# Mutating an antibody Fv against a proteic killer suppression protein

The surface covered by this antibody Fv lies on the proteic killer suppression protein from Bacteroidota. It spans helices and loops, where aliphatic side chains and a phenylalanine sit among several aspartates. All structures and binding outcomes described here were predicted by computation, and none came from an assay.

Target sequence: MIRNLKNKGLKLFWEKNDCSRLPTEWASKIGHMLAVLDLADVVPQDFAAFIGWKIHPLKGNLKGFWSLTVSGNWRIIFRFEDGDAYDVDFVDYH

Starting Fv: VH: EVQLVESGGGLVQPGRSLRLSCAASGFTLSSYTTNWVRQAPGKGLEWVSGISKDGTYTSYADSVQGRFTISRDNGKNSLYLQMNSLRAEDTALYFCAKGGPSLASAYELDVWGQGTMVTVSS VL: QSELTQPRSVSGSPGQSVTISCTGSSSHNGGDVGVHWYQQHPGKAPKLLISGDTNRTSGVPDRFSGSKSGNTASLTISGLQAEDEADYYCQSPGDSVLRMVFGTGTDVTVL

Co-folded model of the target and the binder:
């Protein structure tokens, strides 16, 4: 279950179904990713059906986070513990 | 033995309603994502609706959105499809089917019933 | 909205190989999701053969194999046998949670 979101555009979308602060082209894919994350029990295994989302752990100053590829350099990142997702964020990952 | 058995099909006039049932045996239905899939006579498979194992998500094909409602009764280990405002194009054999035990395998429909026939005709 | 296109029919003689294609529009069938394959004999429910593009389910003979390249998944039946005469469907996750898409179906005939 998603417990908190750091990005204000994601939070608005998740809580109010308002995608006005997210790129229109990706809003549908982002919504799909968030719903799958909310349903997930085990990471990365529960993302196996979504090979192109390229789930992987991050390193360095983002150690402890997982990444899903929205497009190009854009990512959904999150921490995951005991069936819950924390600090869910929408970032430009270079 | 793992089984899914559909019932509740029949002949019905356009605009009327039917409720389909799917009884599961040999496993706990609420431990899996579960689905309705239909097949019009001589035609291919069409996914109709699904419900998540915890019941928090339901999803529908565009062709049935707003007319059909998927539900589950965990006490009876049964899946249901309430079909309202039926149309001739809803005529099909309706299967219930389950995915695997995890979200990773939820889209892999590994157990199917034999189907119940719905005929929508004047 | 999304569609998985298959050839209407394919045929082969016993012992030959046949290949069934499953082509999605744009990114839906291509890089984002795994493809599953089902066999359906006349009057029977579908049976899951292949999951996640390539993984045979338990009890499925190894003459059935799946592959994927770009937006096209493929099912190959090598060493074709009479009991392989059936309809075959590909399927993938759709563009929103829990949604699924089935392919148009392929009738396999054994000559």
């Amino acid at each position: 279950m998603i417990r908190n979101l750091k990005n204000k555009g994601l939070k608005l979308f998740w809580e109010k179904n308002d995608c006005s602060r997210l790129p229109t082209e990706w809003a549908s894919k982002i919504g799909h990713m968030l719903a799958v994350l909310d349903l997930a029990d085990v990471v990365p295994q529960d993302f196996a059906a979504f090979i192109g989302w390229k789930i992987h752990p991050l390193k360095g100053n983002l150690k402890g986070f997982w990444s899903l590829t929205v497009s190009g350099n854009w990512r959904i990142i999150f921490r995951f513990e005991d069936g819950d997702a924390y600090d869910v964020d929408f970032v430009d990952y270079h | 033995e793992v089984q899914l058995v559909e019932s509740g099909g029949g002949l019905v006039q356009p605009g009327r309603s039917l409720r389909l049932s799917c009884a599961a045996s040999g496993f706990t239905l609420s431990s899996y994502t579960t689905n309705w899939v239909r097949q019009a006579p001589g035609k291919g498979l069409e996914w109709v609706s699904g419900i998540s194992k915890d019941g928090t998500y339901t999803s529908y094909a565009d062709s049935v959105q707003g007319r059909f409602t998927i539900s589950r009764d965990n006490g009876k280990n049964s899946l249901y499809l309430q079909m309202n405002s039926l149309r001739a194009e809803d005529t099909a054999l309706y299967f219930c089917a389950k995915g695997g035990p995890s979200l990773a395998s939820a889209y892999e429909l590994d157990v199917w019933g034999q189907g119940t026939m719905v005929t929508v005709s004047s | 909205q999304s569609e998985l296109t298959q050839p209407r029919s394919v045929s082969g003689s016993p012992g030959q190989s046949v290949t069934i294609s499953c082509t999605g529009s744009s990114s839906h069938n291509g890089g984002d999701v795994g493809v599953h394959w089902y066999q359906q004999h006349p009057g029977k429910a579908p049976k899951l053969l292949i999951s996640g593009d390539t993984n045979r389910t338990s009890g499925v003979p190894d003459r059935f194999s799946g592959s994927k390249s770009g937006n096209t998944a493929s099912l190959t039946i090598s060493g074709l046998q009479a009991e392989d005469e059936a309809d075959y469907y590909c399927q993938s996750p759709g563009d929103s949670v829990l949604r699924m898409v089935f392919g148009t179906g392929t009738d396999v005939t054994v000559l």

The prefixes H: and L: mark the binder's heavy and light chains, and unprefixed residues belong to the target. Numbering is sequential along each chain.

In the starting model, H:K53 formed a salt bridge with D41, H:Y57 lay against A35, D38 and L39, and H:L103 met V36, L39, A40 and D46. H:Y107, L:V33 and L:P93 gathered around F50, while L:V97 rested on A35. CDR-L1 made backbone hydrogen bonds to A49, I51 and G52, and L:D32 paired with K29.

1. H:L103I + L:G34L made the modelled interaction much stronger. In CDR-L1, leucine kept glycine's backbone hydrogen bond to A49 and added packing against A48, A49 and I51. In CDR-H3, isoleucine retained V36, L39 and D46 but lost A40, and neighbouring H:A104 gained contact with D46. Covering a nonpolar patch with leucine was a plausible source of the gain, although this variant did not separate the mutations. Both entered the parent sequence.

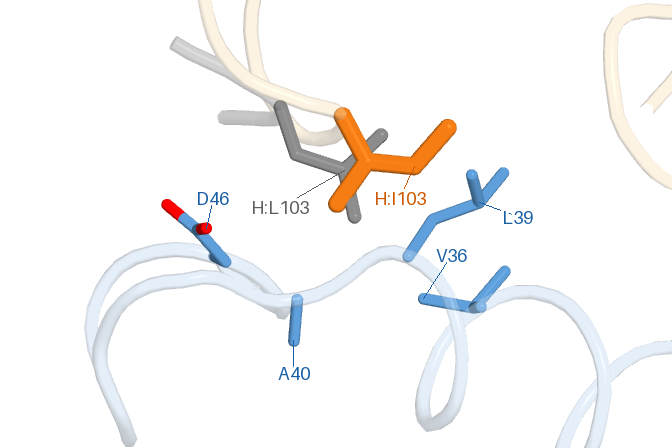
H:L103I is shown with the old side chain in gray, the new one in orange, and target V36, L39, A40 and D46 in blue. Here and below, any dashes link polar atoms that lie close in one sampled model; some don't hold up in repeat predictions, and the text doesn't count them.

2. With H:A104I + L:L34A, computed binding went down sharply. The larger CDR-H3 residue reached beyond D46 to A48 and A49, whereas L:A34 kept its backbone bond but lost A48 and I51. The new heavy-chain contacts apparently could not replace the leucine's packing, or were themselves unfavorable. Neither mutation was kept.

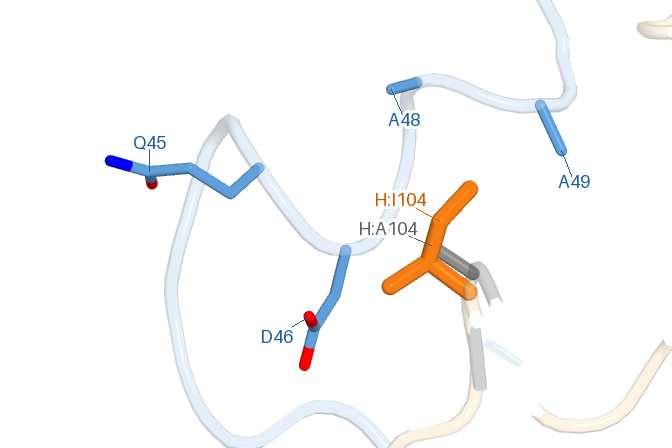
H:A104I is shown beside target Q45, D46, A48 and A49.

3. H:K53E + L:D32F was predicted to impair binding and was discarded. In CDR-H2, the salt bridge to D41 gave way to two negative charges close together. L:F32 preserved the aspartate's backbone bonds to I51 and G52 and its packing on G52, so charge repulsion seemed the likelier cause.

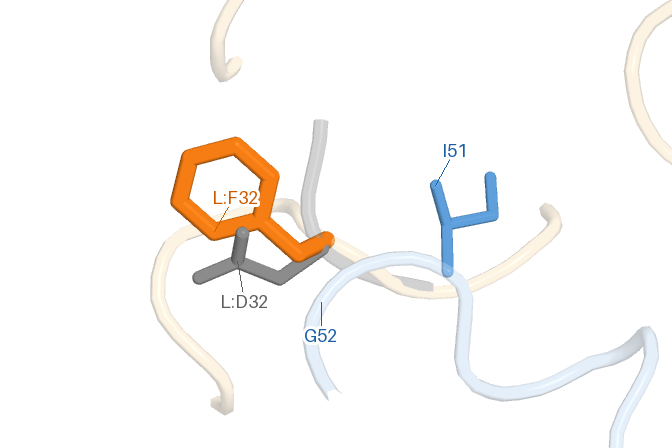
L:D32F is shown with target I51 and G52.

4. The modelled interaction got weaker with H:Y57L + H:I103W, and the parent sequence stood. The CDR-H2 tyrosine had covered A35, D38 and L39 and hydrogen-bonded to D38, whereas leucine only grazed L39. Tryptophan bonded to the L39 backbone but lost V36, and H:A104 left D46. The lost packing probably outweighed the new hydrogen bonds, including one from the L:V97 backbone to target H32.

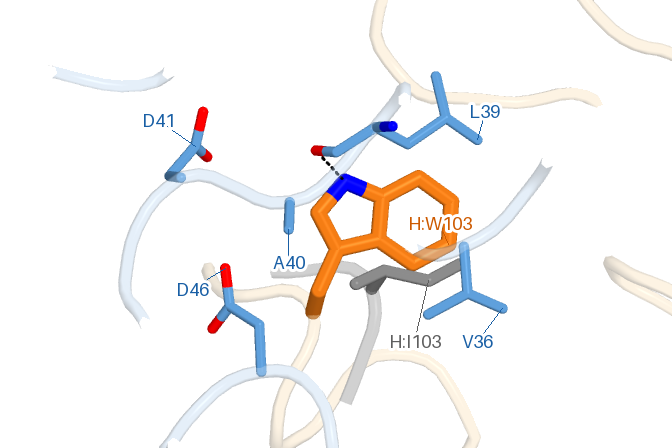
H:I103W is shown among target V36, L39, A40, D41 and D46.

5. Computed binding went up with H:T58I + L:G30P. Neither position, in CDR-H2 and CDR-L1 respectively, touched the target consistently before or after, so contacts did not explain the result. Proline may have restricted its loop to a useful shape, but that was conjecture. Both mutations joined the parent sequence.

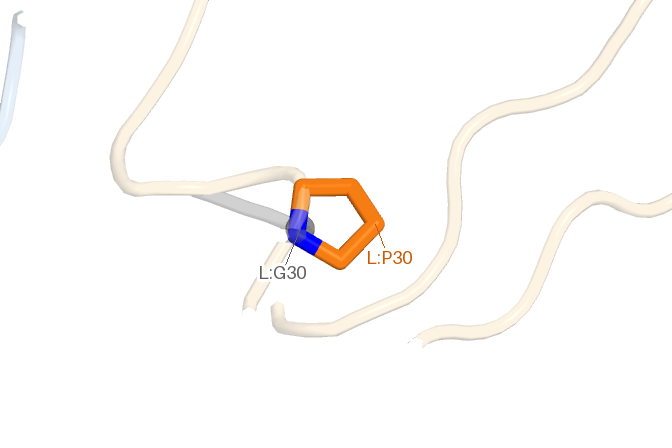
L:G30P is shown with no target residue near enough to draw.

6. H:S52T + H:D54E left computed binding about the same and was not carried forward. Both original CDR-H2 residues brushed L39. Threonine, with its extra methyl group, packed against that leucine, while glutamate remained marginal. The added contact brought no evident benefit.

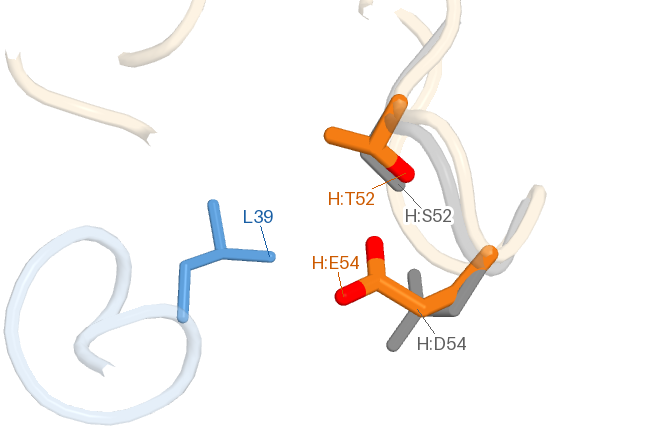
H:S52T + H:D54E is shown beside target L39.

7. H:S52G + L:V97E weakened the modelled interaction and was set aside. Glycine gave up the faint contact with L39. In CDR-L3, glutamate still rested on A35, but the backbone of L:D95 lost its hydrogen bond to target H32. A charge beside nonpolar A35 may have been costly, as may a more flexible CDR-H2.

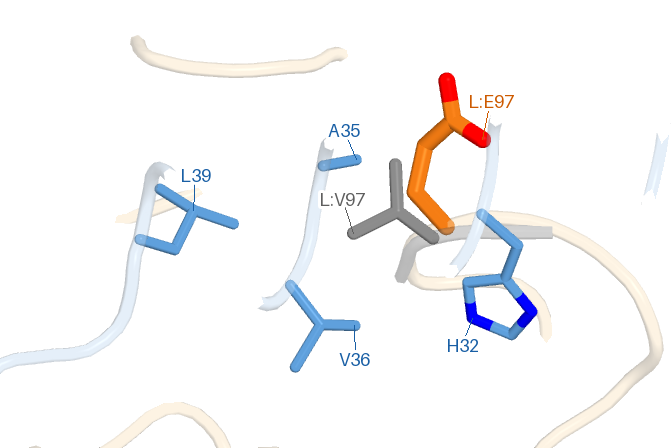
L:V97E is shown with target H32, A35, V36 and L39.

8. H:Y57F + L:D32E had little effect on predicted binding, so the parent sequence was retained. Phenylalanine lost the hydrogen bond to D38 but still covered A35, D38 and L39, suggesting that the ring mattered more than its hydroxyl. L:E32 kept the bonds to I51 and G52, which used backbone atoms.

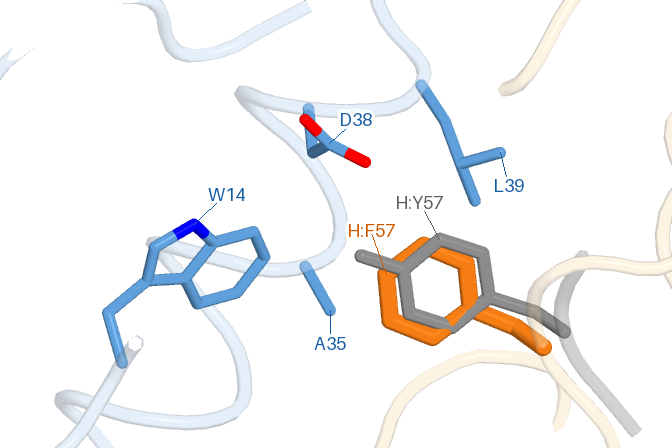
H:Y57F is shown against target W14, A35, D38 and L39.

9. With H:I103F + L:L34W, computed binding held roughly level, and neither mutation was adopted. Each aromatic residue met the same target residues as its predecessor, while H:A104 exchanged packing on D46 for a backbone hydrogen bond to it. Both sites appeared to accept more bulk without profiting from it.

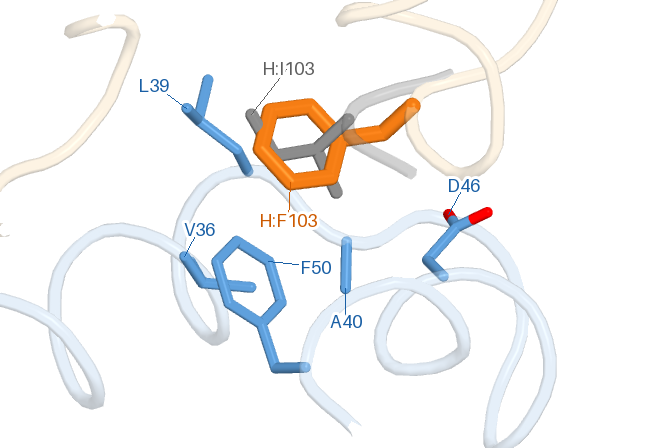
H:I103F is shown among target V36, L39, A40, D46 and F50.

10. The modelled interaction was essentially unchanged by H:I103L + H:Y107F, which was not kept. Leucine traded V36 for A40, and H:A104 lost its packing on D46. Further along CDR-H3, phenylalanine lay against F50 as tyrosine had, so this hydroxyl also seemed dispensable.

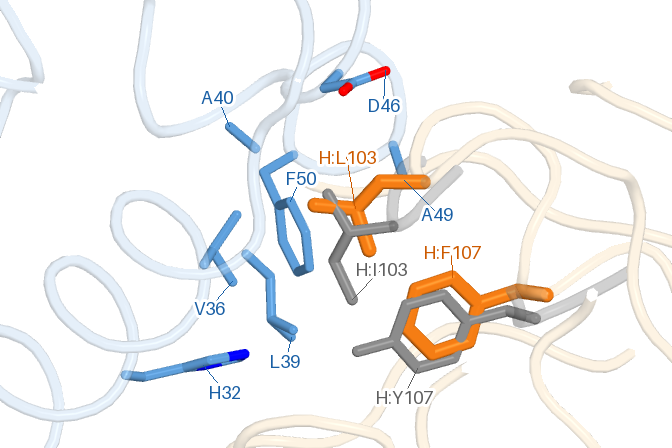
H:I103L + H:Y107F is shown with target residues including V36, L39, A40, D46 and F50.

11. H:I58K + H:I103L made no clear difference to computed binding, and the parent sequence stayed. Lysine, like the isoleucine it replaced, made no lasting target contact. Leucine added A40 to V36, L39 and D46, while H:A104 lost D46. This tolerance hinted that the earlier gains owed more to the light-chain mutations.

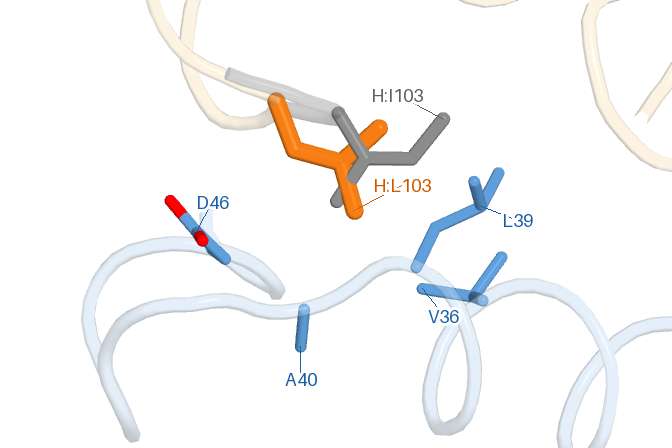
H:I103L is shown beside target V36, L39, A40 and D46.

12. H:I103L + L:L34P was predicted to impair binding severely and was dropped. H:L103 kept the isoleucine's partners. Proline, which has no backbone amide hydrogen, lost the bond to A49 along with the packing on A48 and I51. L:P93 also left F50, and H:A104 left D46. Since H:I103L had been tolerated elsewhere, proline was the probable cause.

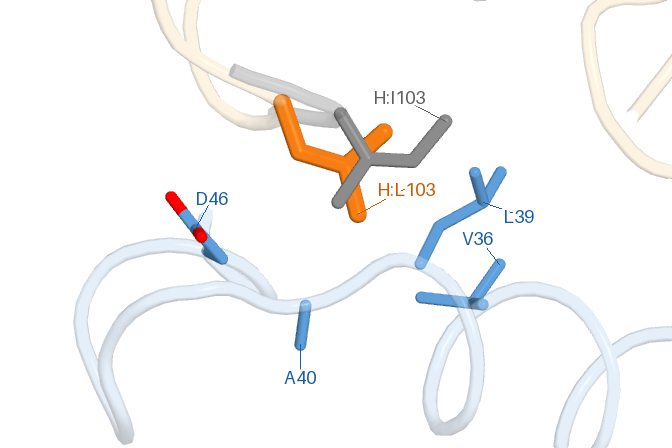
H:I103L is shown among target V36, L39, A40 and D46.

13. Computed binding fell steeply with L:D32V + L:V97F, and both were rejected. L:V32 lost its hold on I51 and G52, backbone bonds included. L:F97 spread from A35 onto target H32, V36 and L39. Contacts also appeared elsewhere, but H:Y57 lost packing on D38, H:A104 on D46 and H:Y107 on F50. The ring may have displaced neighbouring loops, and the branched valine may have distorted CDR-L1.

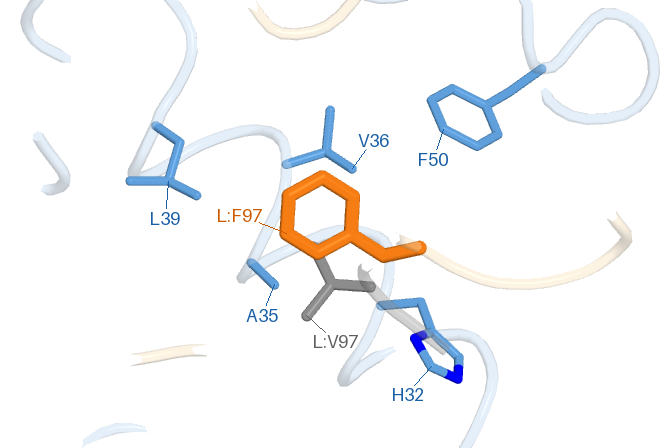
L:V97F is shown with target H32, A35, V36, L39 and F50.

14. L:D32Y + L:V97Y made the modelled interaction much weaker and was not retained. L:Y32 preserved the backbone bonds, while L:Y97 reached target H32, A35, V36 and L39. H:Y57 lost packing on D38, H:I103 left V36, and L:D95 lost its bond to target H32. With the CDR-L1 bonds intact, crowding by an aromatic replacement for L:V97 became the simplest explanation for this variant and the previous one.

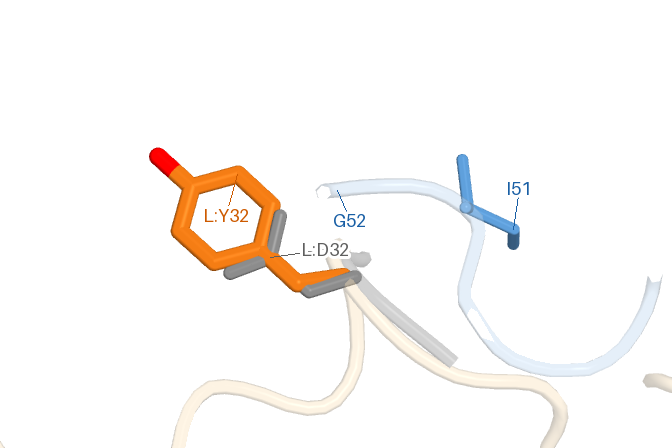
L:D32Y is shown beside target I51 and G52.

15. With L:P93Y + L:S96H, computed binding went down, leaving the parent sequence in place. In CDR-L3, tyrosine kept F50 and added target H32, which L:H96 only skimmed, as serine had. H:Y107 lost F50, and L:D95 lost its hydrogen bond. The larger residues probably disturbed the fit where the two chains met the target together.

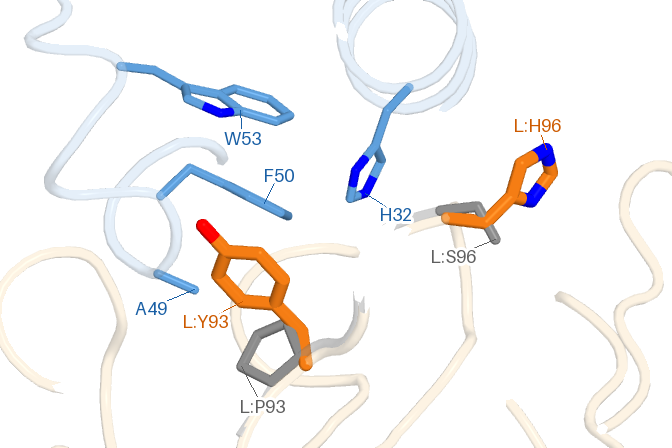
L:P93Y + L:S96H is shown with target H32, A49, F50 and W53.

16. H:I103L + L:D32E left predicted binding much as it was and was not adopted. Leucine exchanged V36 for A40, H:A104 lost D46, and glutamate maintained the backbone bonds to I51 and G52. Both conservative substitutions again appeared to be tolerated.

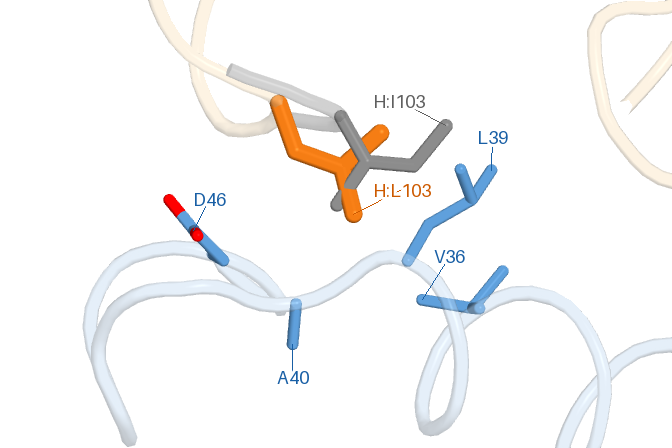
H:I103L is shown against target V36, L39, A40 and D46.

The best design was variant 5, which carried H:T58I + H:L103I + L:G30P + L:G34L and was predicted to bind far better than the starting Fv.

Final Fv: VH: EVQLVESGGGLVQPGRSLRLSCAASGFTLSSYTTNWVRQAPGKGLEWVSGISKDGTYISYADSVQGRFTISRDNGKNSLYLQMNSLRAEDTALYFCAKGGPSIASAYELDVWGQGTMVTVSS VL: QSELTQPRSVSGSPGQSVTISCTGSSSHNPGDVLVHWYQQHPGKAPKLLISGDTNRTSGVPDRFSGSKSGNTASLTISGLQAEDEADYYCQSPGDSVLRMVFGTGTDVTVL

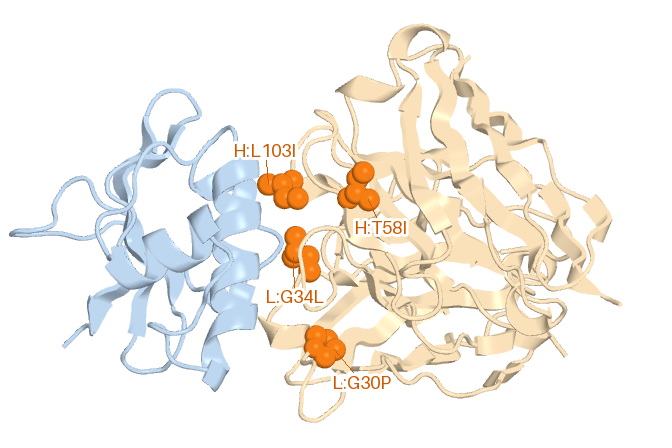
The final complex is shown with the target in pale blue, the binder in pale orange, and side chains that differ from the start as orange spheres.

Against this target, the predictions favored nonpolar packing supported by backbone hydrogen bonds. At L:34 they favored leucine or tryptophan, large enough to cover A48, A49 and I51 while bonding to the A49 backbone. H:103 accepted isoleucine, leucine or phenylalanine against L39 and D46. Tyrosine or phenylalanine served at H:57, over A35, D38 and L39, and at H:107, against F50. Lysine at H:53 complemented D41, and either aspartate or glutamate at L:32 sustained the backbone bonds to I51 and G52. Compact L:P93 and L:V97 suited CDR-L3, and L:P30 seemed worth retaining despite making no steady contact.

Because mutations came in pairs, individual penalties remained inferences. The predictions argued against alanine or proline at L:34, acidic residues at H:53 or L:97, leucine at H:57 paired with tryptophan at H:103, and aromatic bulk at L:93 or L:97, where new contacts came at the expense of established ones.